Antibody variants against flagellar FliJ protein

Target, flagellar FliJ protein from Betaproteobacteria: MKPRAAWPVLAKKAKEKCDEALAELKKERDRASHLEQSRARMNLLYVDYMRRSKEAESRAHSMSETLNFRGFMQQLQSLISRVDIDLMEAQHAVEVKRLALKAAEQKRIQMETLVEQDLKAVRDFHRKREQKEMDAAGVTLYNLKH

Starting Fv, with heavy (HC) and light (LC) chains each numbered sequentially: VH: QVQLQESGPGLVKPSETLSLTCTVSGFSGSLYSLHWVRQAPGKGLEWLGVILKSGGAHYNTPFTSRLTISVDTSKNQFSLKLSSVTAADTAVYYCARSYNRLLDHWGQGTLVTVSS VL: EIVLTQSPDFQSVTPKEKVTITCRASQSVYVVLHWYQQKPDQSPKLLIKHASTLESGIPSRFSGSGSGTDFTLTINSLEAEDAATYYCQQDRSLPLTFGQGTKLEIK

Predicted starting complex, target first:
């Protein structure tokens, strides 16, 4: 009785696919993290300009200054809205790769389980045969003495 | 109980603007996106676009020049405007909510007929 | 844009038989392929998410399989209420796209 030769090869390939999927997931997570940081910086800038705009109104400054703040804040809001879509797409890509990794891991576990079950069956077969041979040898030795 | 309801005129004249509203109720979370999908009579499903509650939107390529999707976050109300309509725009229009990337809740749909 | 092609377009089926519907993607969508059921005059209803995960409340006679570009929806013992049009949909990338649909009727 001997192990099936193809199953260890398939298990190794399944592990390689898991390693590839994990690397792809990390790459997508890094891209999403970069976009999250960019959005956070834009939000901080927006909050700062909103504070500056309120300070300008309290000092009864010129209409020109007020219009400049409003124009810039509107442009910044438009940029934030566009980044939100990019971030949604990047987070979606992370989820796609997470699901791909999950599927690859399930396949790897399936193949590794088959290999382990096959090896156990072979070990059990040889252990039983060796014990049977030892029992027979012990009976033979006993009979020679008597 | 999440519910989505489309509303708007059922008849629109060619060259005019089709305008629809989707009201979302029974949902307390703020993390979802809203999609518009249409289906011409006897035909398949066609994705039109998506909008986030922040106002960020993405449109299917054939519609980028004619389609506007907007949101009023205070009312949980989403709007679709499709300009310069023709008979080819006759369809049932659906809004659908995406939570965790799946279109898991759909409105009942509203038929819009483009006819003289 | 990712094109989804379903087969067959139409099938007339005897109750209690097994039905198989396929969906082929023009490029890999990994496992992010979903199946919807649409009965006449109703909105689509999500049946299967991520190729093989049954949505809550969907009967176990429905199953899905596949990854990459080739996907299959199976109804193991067709019932009368399963007469509907079935669509596959990918969400790997925008624009979201649907297959052209497979209409099932009862003989």
């Amino acid at each position: 009785m001997k192990p099936r030769a193809a199953w260890p090869v398939l298990a190794k390939k399944a592990k390689e696919k898991c390693d590839e999927a994990l690397a792809e997931l990390k790459k997508e997570r890094d891209r999403a993290s970069h976009l999250e940081q960019s959005r956070a910086r834009m939000n901080l800038l927006y909050v700062d300009y909103m504070r500056r705009s309120k300070e300008a109104e309290s000092r009864a400054h010129s209409m020109s200054e007020t219009l400049n703040f409003r124009g810039f804040m509107q442009q910044l809001q438009s940029l934030i809205s566009r980044v939100d879509i990019d971030l949604m797409e990047a987070q979606h890509a992370v989820e796609v790769k997470r699901l791909a990794l999950k599927a690859a891991e399930q396949k790897r576990i399936q193949m590794e389980t088959l290999v382990e079950q096959d090896l156990k069956a072979v070990r059990d077969f040889h252990r039983k045969r060796e014990q049977k041979e030892m029992d027979a040898a012990g009976v033979t030795l006993y009979n020679l003495k008597h | 109980q999440v519910q989505l309801q489309e509303s708007g005129p059922g008849l629109v004249k060619p060259s005019e603007t089709l305008s629809l509203t989707c009201t979302v109720s029974g949902f307390s979370g703020s993390l979802y996106s809203l999609h518009w999908v249409r289906q011409a009579p006897g035909k398949g499903l066609e994705w039109l676009g998506v909008i986030l509650k922040s106002g960020g939107a993405h449109y299917n390529t054939p519609f980028t020049s004619r389609l506007t999707i907007s949101v009023d976050t205070s009312k949980n109300q989403f709007s679709l405007k499709l300009s310069s309509v023709t008979a080819a725009d006759t369809a049932v229009y659906y809004c659908a909510r995406s939570y965790n990337r799946l279109l898991d809740h759909w409105g009942q749909g509203t038929l819009v007929t483009v006819s003289s | 844009e990712i094109v989804l092609t379903q087969s067959p377009d139409f099938q007339s089926v005897t109750p209690k038989e097994k039905v198989t519907i396929t969906c082929r993607a023009s490029q890999s969508v990994y496992v992010v392929l979903h199946w919807y059921q649409q009965k006449p005059d109703q909105s689509p209803k999500l049946l299967i998410k991520h190729a093989s995960t049954l949505e809550s409340g969907i009967p176990s006679r429905f199953s899905g399989s596949g990854s990459g570009t080739d996907f299959t929806l199976t109804i193991n013992s067709l019932e009368a209420e399963d007469a509907a049009t079935y669509y596959c949909q990918q969400d790997r990338s925008l624009p979201l796209t649907f297959g052209q649909g497979t209409k099932l009727e009862i003989k």

All structures and binding effects described here were predicted by computation, and none was measured.

1. LC D91Y was computed to be strongly unfavorable relative to the starting design. In CDR-L3, D91 had made a backbone hydrogen bond to target H92. Tyrosine removed a charge and added a ring that may have crowded this spot, but the candidate could not be placed reliably on the target.

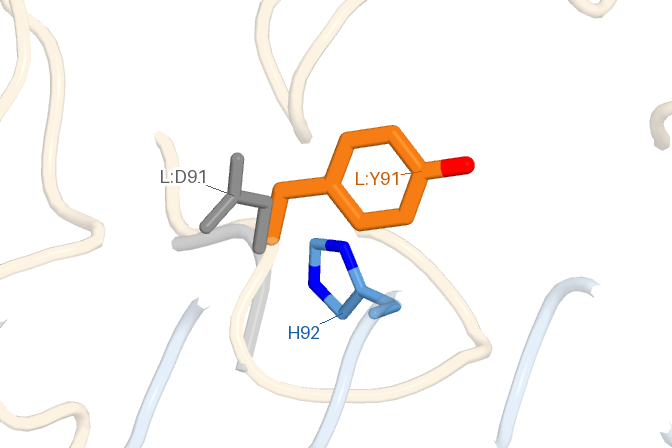
LC D91Y overlaid on the earlier pose near target H92, with the old side chain gray, the new one orange and target residues blue. Only one of the repeated predictions is pictured each time, with dashes for its possible hydrogen bonds; only those that persist from model to model count as bonds in the text.

2. For LC V31A + D91I, the computed effect was unfavorable. V31 in CDR-L1 had rested against target L99, which alanine would reach less easily, while isoleucine put a nonpolar branch near target H92. The new geometry was uncertain, and neither mutation could be blamed alone.

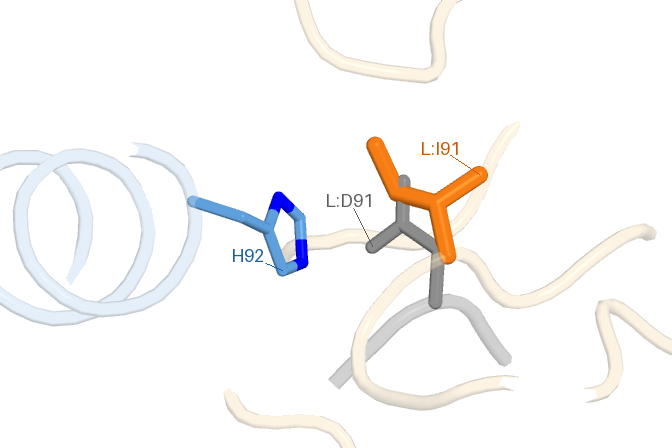
LC D91I beside target H92.

3. HC R101E + LC D91T was computed to be highly unfavorable. Both original residues had touched target H92, with R101 reaching it from CDR-H3. Reversing that residue's charge may have brought repulsion from nearby target E95, although no dependable structure supported this inference.

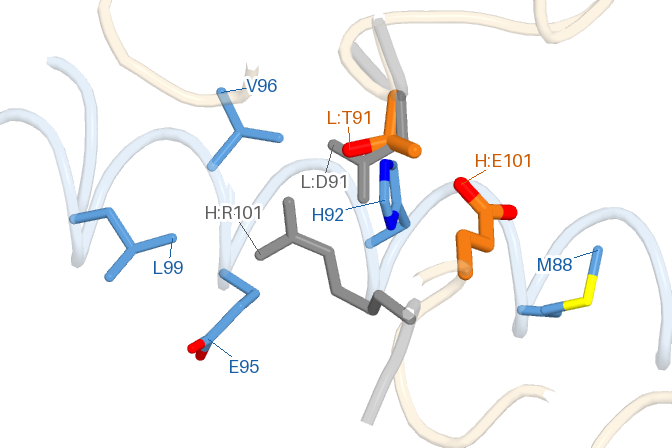
HC R101E + LC D91T on the earlier pose, with target M88, H92 and E95.

4. LC L94V came out as strongly unfavorable in the computation. This CDR-L3 leucine had lain against target E89. Valine is also hydrophobic but is shorter and branches closer to the backbone, so reach or shape probably mattered. Its own contacts remained unresolved.

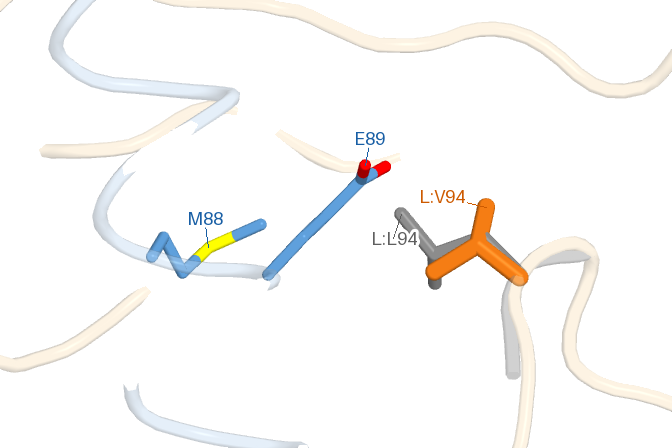
LC L94V on the earlier pose, beside target M88 and E89.

5. HC S54N + LC V32I was computed to be markedly unfavorable. HC S54 in CDR-H2 had hydrogen-bonded to target D84, and LC V32 in CDR-L1 had touched target V96. Both mutations added bulk while keeping similar chemistry, suggesting a tight fit at one site or both, but no trustworthy pose emerged.

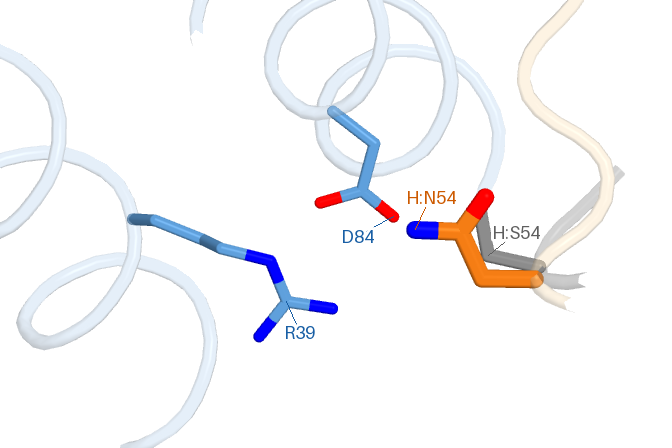
HC S54N on the earlier pose, with target R39 and D84.

6. The computed effect of LC Y30Q was unfavorable. This CDR-L1 tyrosine had covered target V96 and A100 while hydrogen-bonding to target K97. Glutamine can form hydrogen bonds but lacks a broad ring, so lost packing was a plausible cause, though its placement was uncertain.

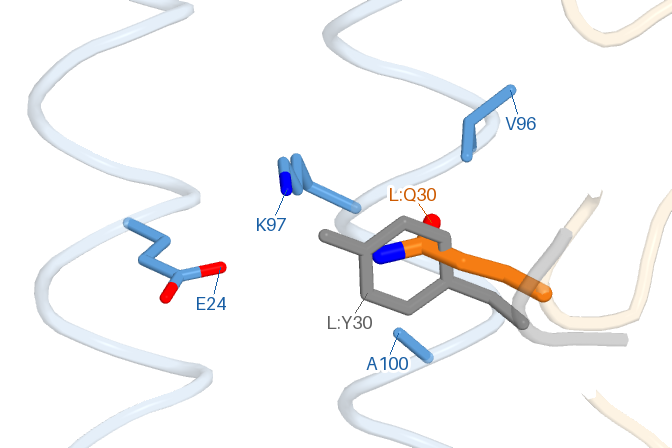
LC Y30Q with target V96, K97 and A100.

7. HC L52I + G56S + R101Y was computed to be favorable and replaced the start as the running best. In CDR-H2, I52 kept contact with target D84 and M88 but lost I85. Where glycine had only grazed the surface, S56 met target S81, D84 and I85 and hydrogen-bonded to D84. Y101 retained arginine's packing against target H92, added a hydrogen bond to that residue's backbone and reached target E95. The three contributions could not be separated.

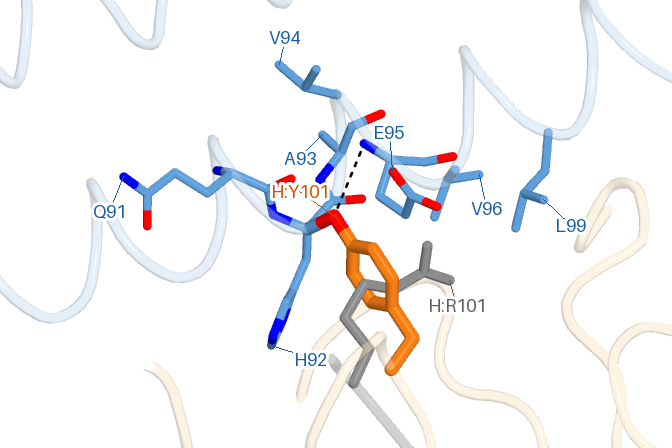
HC R101Y with target Q91, H92, E95 and V96.

8. HC S56T + LC V31M + R92Y was computed to be very unfavorable against the new running best. HC S56 had bonded to target D84, LC V31 had touched target L99, and LC R92 in CDR-L3 had only brushed target V96. Extra bulk at the first two sites may have interfered, but without a reliable pose the cause stayed open.

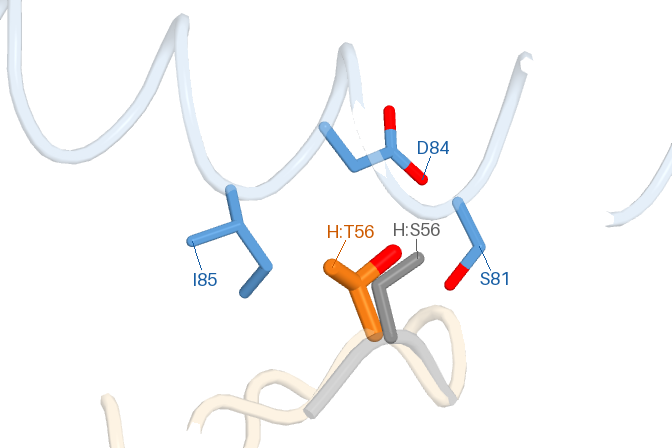
HC S56T on the earlier pose, with target S81, D84 and I85.

9. HC Y32S + LC V32F gave a strongly unfavorable computed result. HC Y32 in CDR-H1 had no consistent target contact, whereas LC V32 had sat against target V96. No convincing complex emerged. Phenylalanine may have been too large, as isoleucine may have been in candidate 5, or losing the tyrosine may have disturbed its loop.

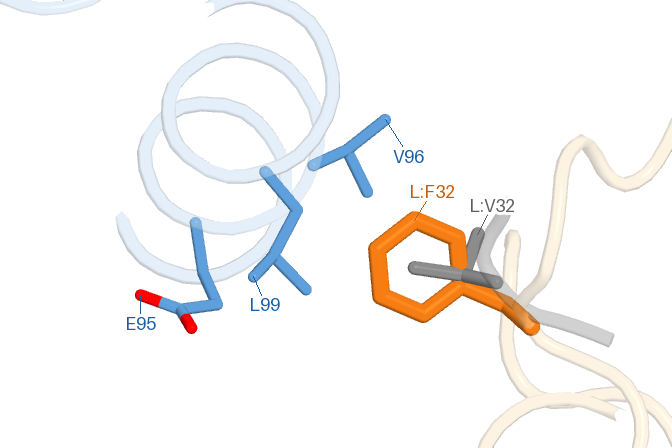
LC V32F with target E95, V96 and L99.

10. HC I52K + Y101N + LC D91G was computed to be heavily unfavorable. Lysine put a charge where HC I52 had met target D84 and M88, and asparagine removed the ring lying against target H92 and E95. LC D91 only skimmed target V96 in the running best, though glycine could have loosened its loop. These remained inferences because the candidate's position was unresolved.

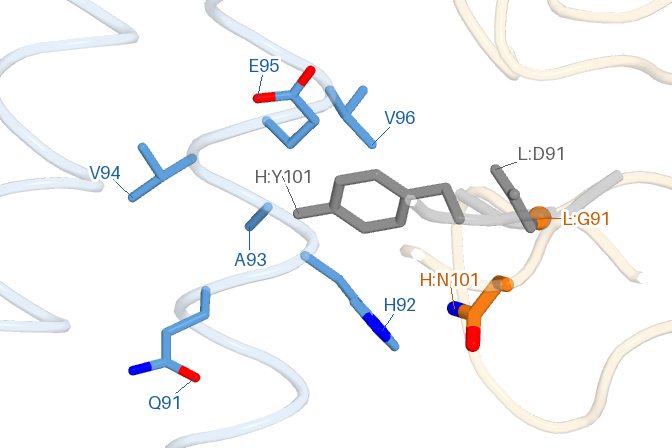
HC Y101N + LC D91G on the earlier pose, with target H92, E95 and V96.

11. HC S56G + H58K was computed to be favorable, and both mutations were carried forward. In CDR-H2, H58 had touched target I85. Lysine kept that contact, lay along target E89 and formed salt bridges with target D86 and E89. Restoring glycine gave up serine's hydrogen bond to target D84. Elsewhere, HC S33 reached target M88, HC I52 regained target I85, and HC S54 added a backbone hydrogen bond to target S81. Charge pairing was a plausible explanation, although H58K was never tested alone.

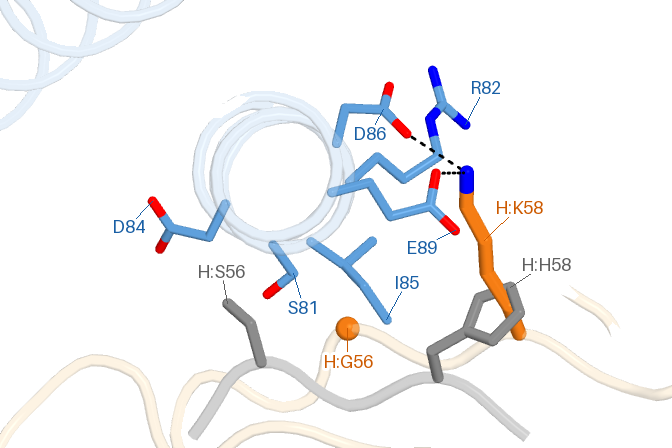
HC S56G + H58K with target S81, D84, I85, D86 and E89.

12. For HC S33V + V50L + Y101N, the computed outcome was strongly unfavorable. S33 in CDR-H1 had contacted target M88, V50 in CDR-H2 had scarcely reached target I85, and Y101 had leaned on target H92. Crowding from the two enlarged residues or loss of the ring could have been responsible, but the new contacts could not be established.

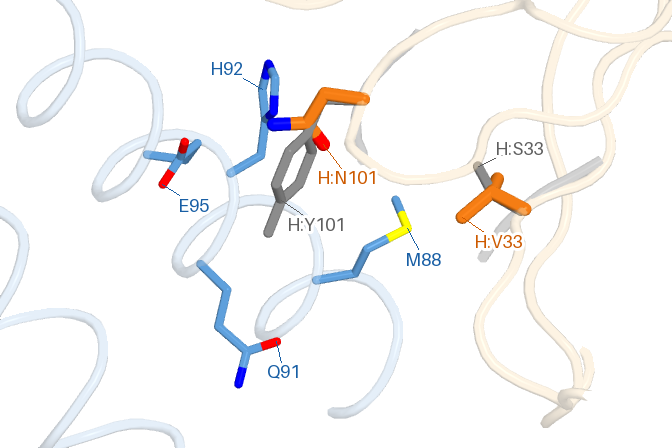
HC S33V + Y101N on the earlier pose, with target M88, H92 and E95.

13. HC Y101L was computed to be favorable and became the running best. Tyrosine had contacted target H92, while leucine touched both H92 and M88. Neighboring HC N100 gained a hydrogen bond to target H92 and packing against target H92 and E95, although HC S33 lost target M88. This single mutation suggested that a smaller aliphatic side chain suited the nonpolar methionine and let CDR-H3 settle against the helix.

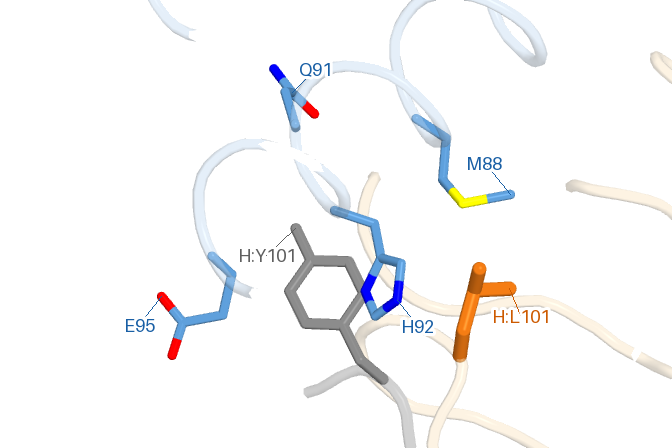
HC Y101L with target M88, Q91, H92 and E95.

14. HC N100F + LC Y30E + D91S was computed to be sharply unfavorable. HC N100 and LC D91 had both hydrogen-bonded to target H92, while LC Y30 had covered target V96, K97 and A100. The antibody adopted a different pose, with HC F100 against target R31, D86, E89 and A90. LC S91 made a backbone hydrogen bond to target R82, and LC E30 had no lasting contact. Removing several anchors together probably undermined the original arrangement.

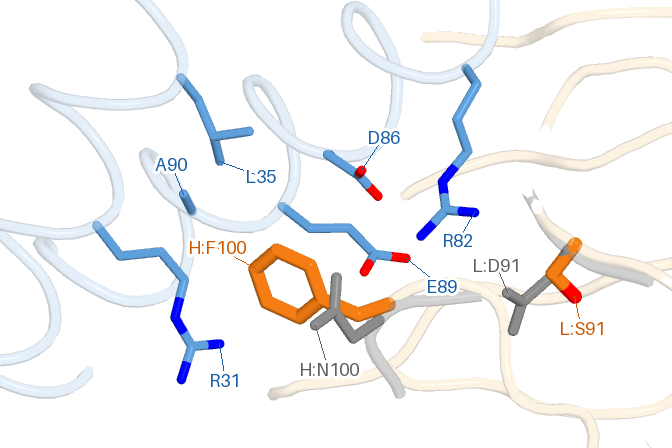
HC N100F + LC D91S with target R31, R82, D86 and E89, the old binder overlaid on the new pose.

15. HC G56I + K58V had a strongly unfavorable computed effect. G56 had lightly touched target S81 and I85, and K58 had paired with target D86 and E89. The antibody moved to another patch, where I56 met target V47, D48 and R51, and V58 met target V47, M50 and R51. Lost salt bridges, added bulk at HC 56, or both may have displaced it.

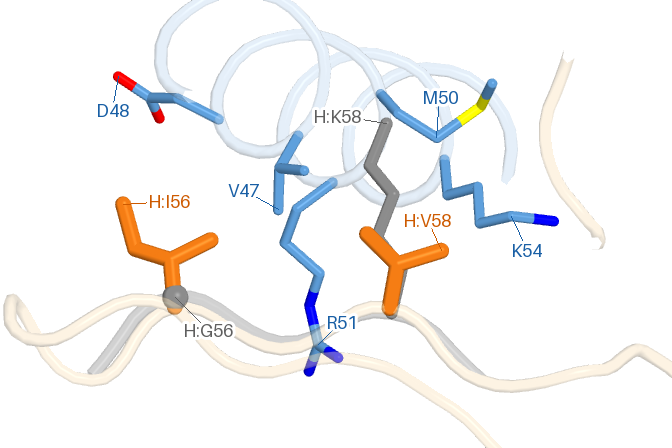
HC G56I + K58V with target V47, D48, M50 and R51, the old binder overlaid on the new pose.

16. HC L101Y + L103I + LC Y30V was computed to be unfavorable. HC Y101 kept leucine's contacts with target M88 and H92 and added E89, and HC S33 regained target M88. However, HC N100 lost the contacts gained in candidate 13. HC 103 in CDR-H3 had no stable target contact in either form. LC V30 touched target L99 and A100 but lacked tyrosine's contacts with target V96 and K97, while LC R92 came near the like-charged target K97. Changes on either chain could have explained the decline.

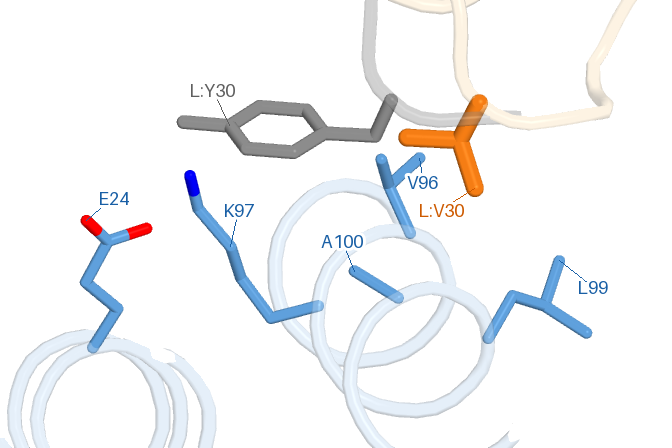
LC Y30V with target V96, K97, L99 and A100.

Candidate 13 was the overall best, carrying HC L52I + H58K + R101L with an unchanged LC. It was computed to be far more favorable than the start, and its interface was modelled with moderate confidence.

Final sequences: VH: QVQLQESGPGLVKPSETLSLTCTVSGFSGSLYSLHWVRQAPGKGLEWLGVIIKSGGAKYNTPFTSRLTISVDTSKNQFSLKLSSVTAADTAVYYCARSYNLLLDHWGQGTLVTVSS VL: EIVLTQSPDFQSVTPKEKVTITCRASQSVYVVLHWYQQKPDQSPKLLIKHASTLESGIPSRFSGSGSGTDFTLTINSLEAEDAATYYCQQDRSLPLTFGQGTKLEIK

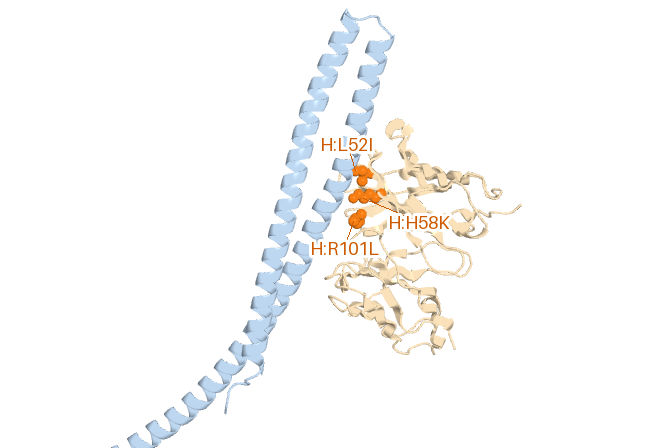
The final complex, with the target pale blue, the binder pale orange and side chains that differ from the start as orange spheres.

The predictions favored a binder that followed the target's helical face from S81 to A100. At the acidic end, they favored a hydrophobic HC I52 against target D84, I85 and M88, a small polar HC S54 bonding to target D84, and a positive HC K58 pairing with target D86 and E89. Glycine and serine at HC 56 each appeared in favorable candidates. In the middle, leucine was preferred to tyrosine at HC 101, with polar HC N100 and LC D91 hydrogen-bonding to target H92 and LC L94 packing against target E89. At the far end, aromatic LC Y30 covered target V96, K97 and A100, while compact LC V31 and V32, together with LC H50, met the patch formed by target V96 and L99.

The clearest mutations to avoid, each predicted to be unfavorable alone, were LC D91Y, L94V and Y30Q. Evidence from combined mutations also argued, less directly, against enlarging HC 54 or LC 32, branching HC 56, removing the charge at HC 58, and placing glutamate or asparagine at HC 101.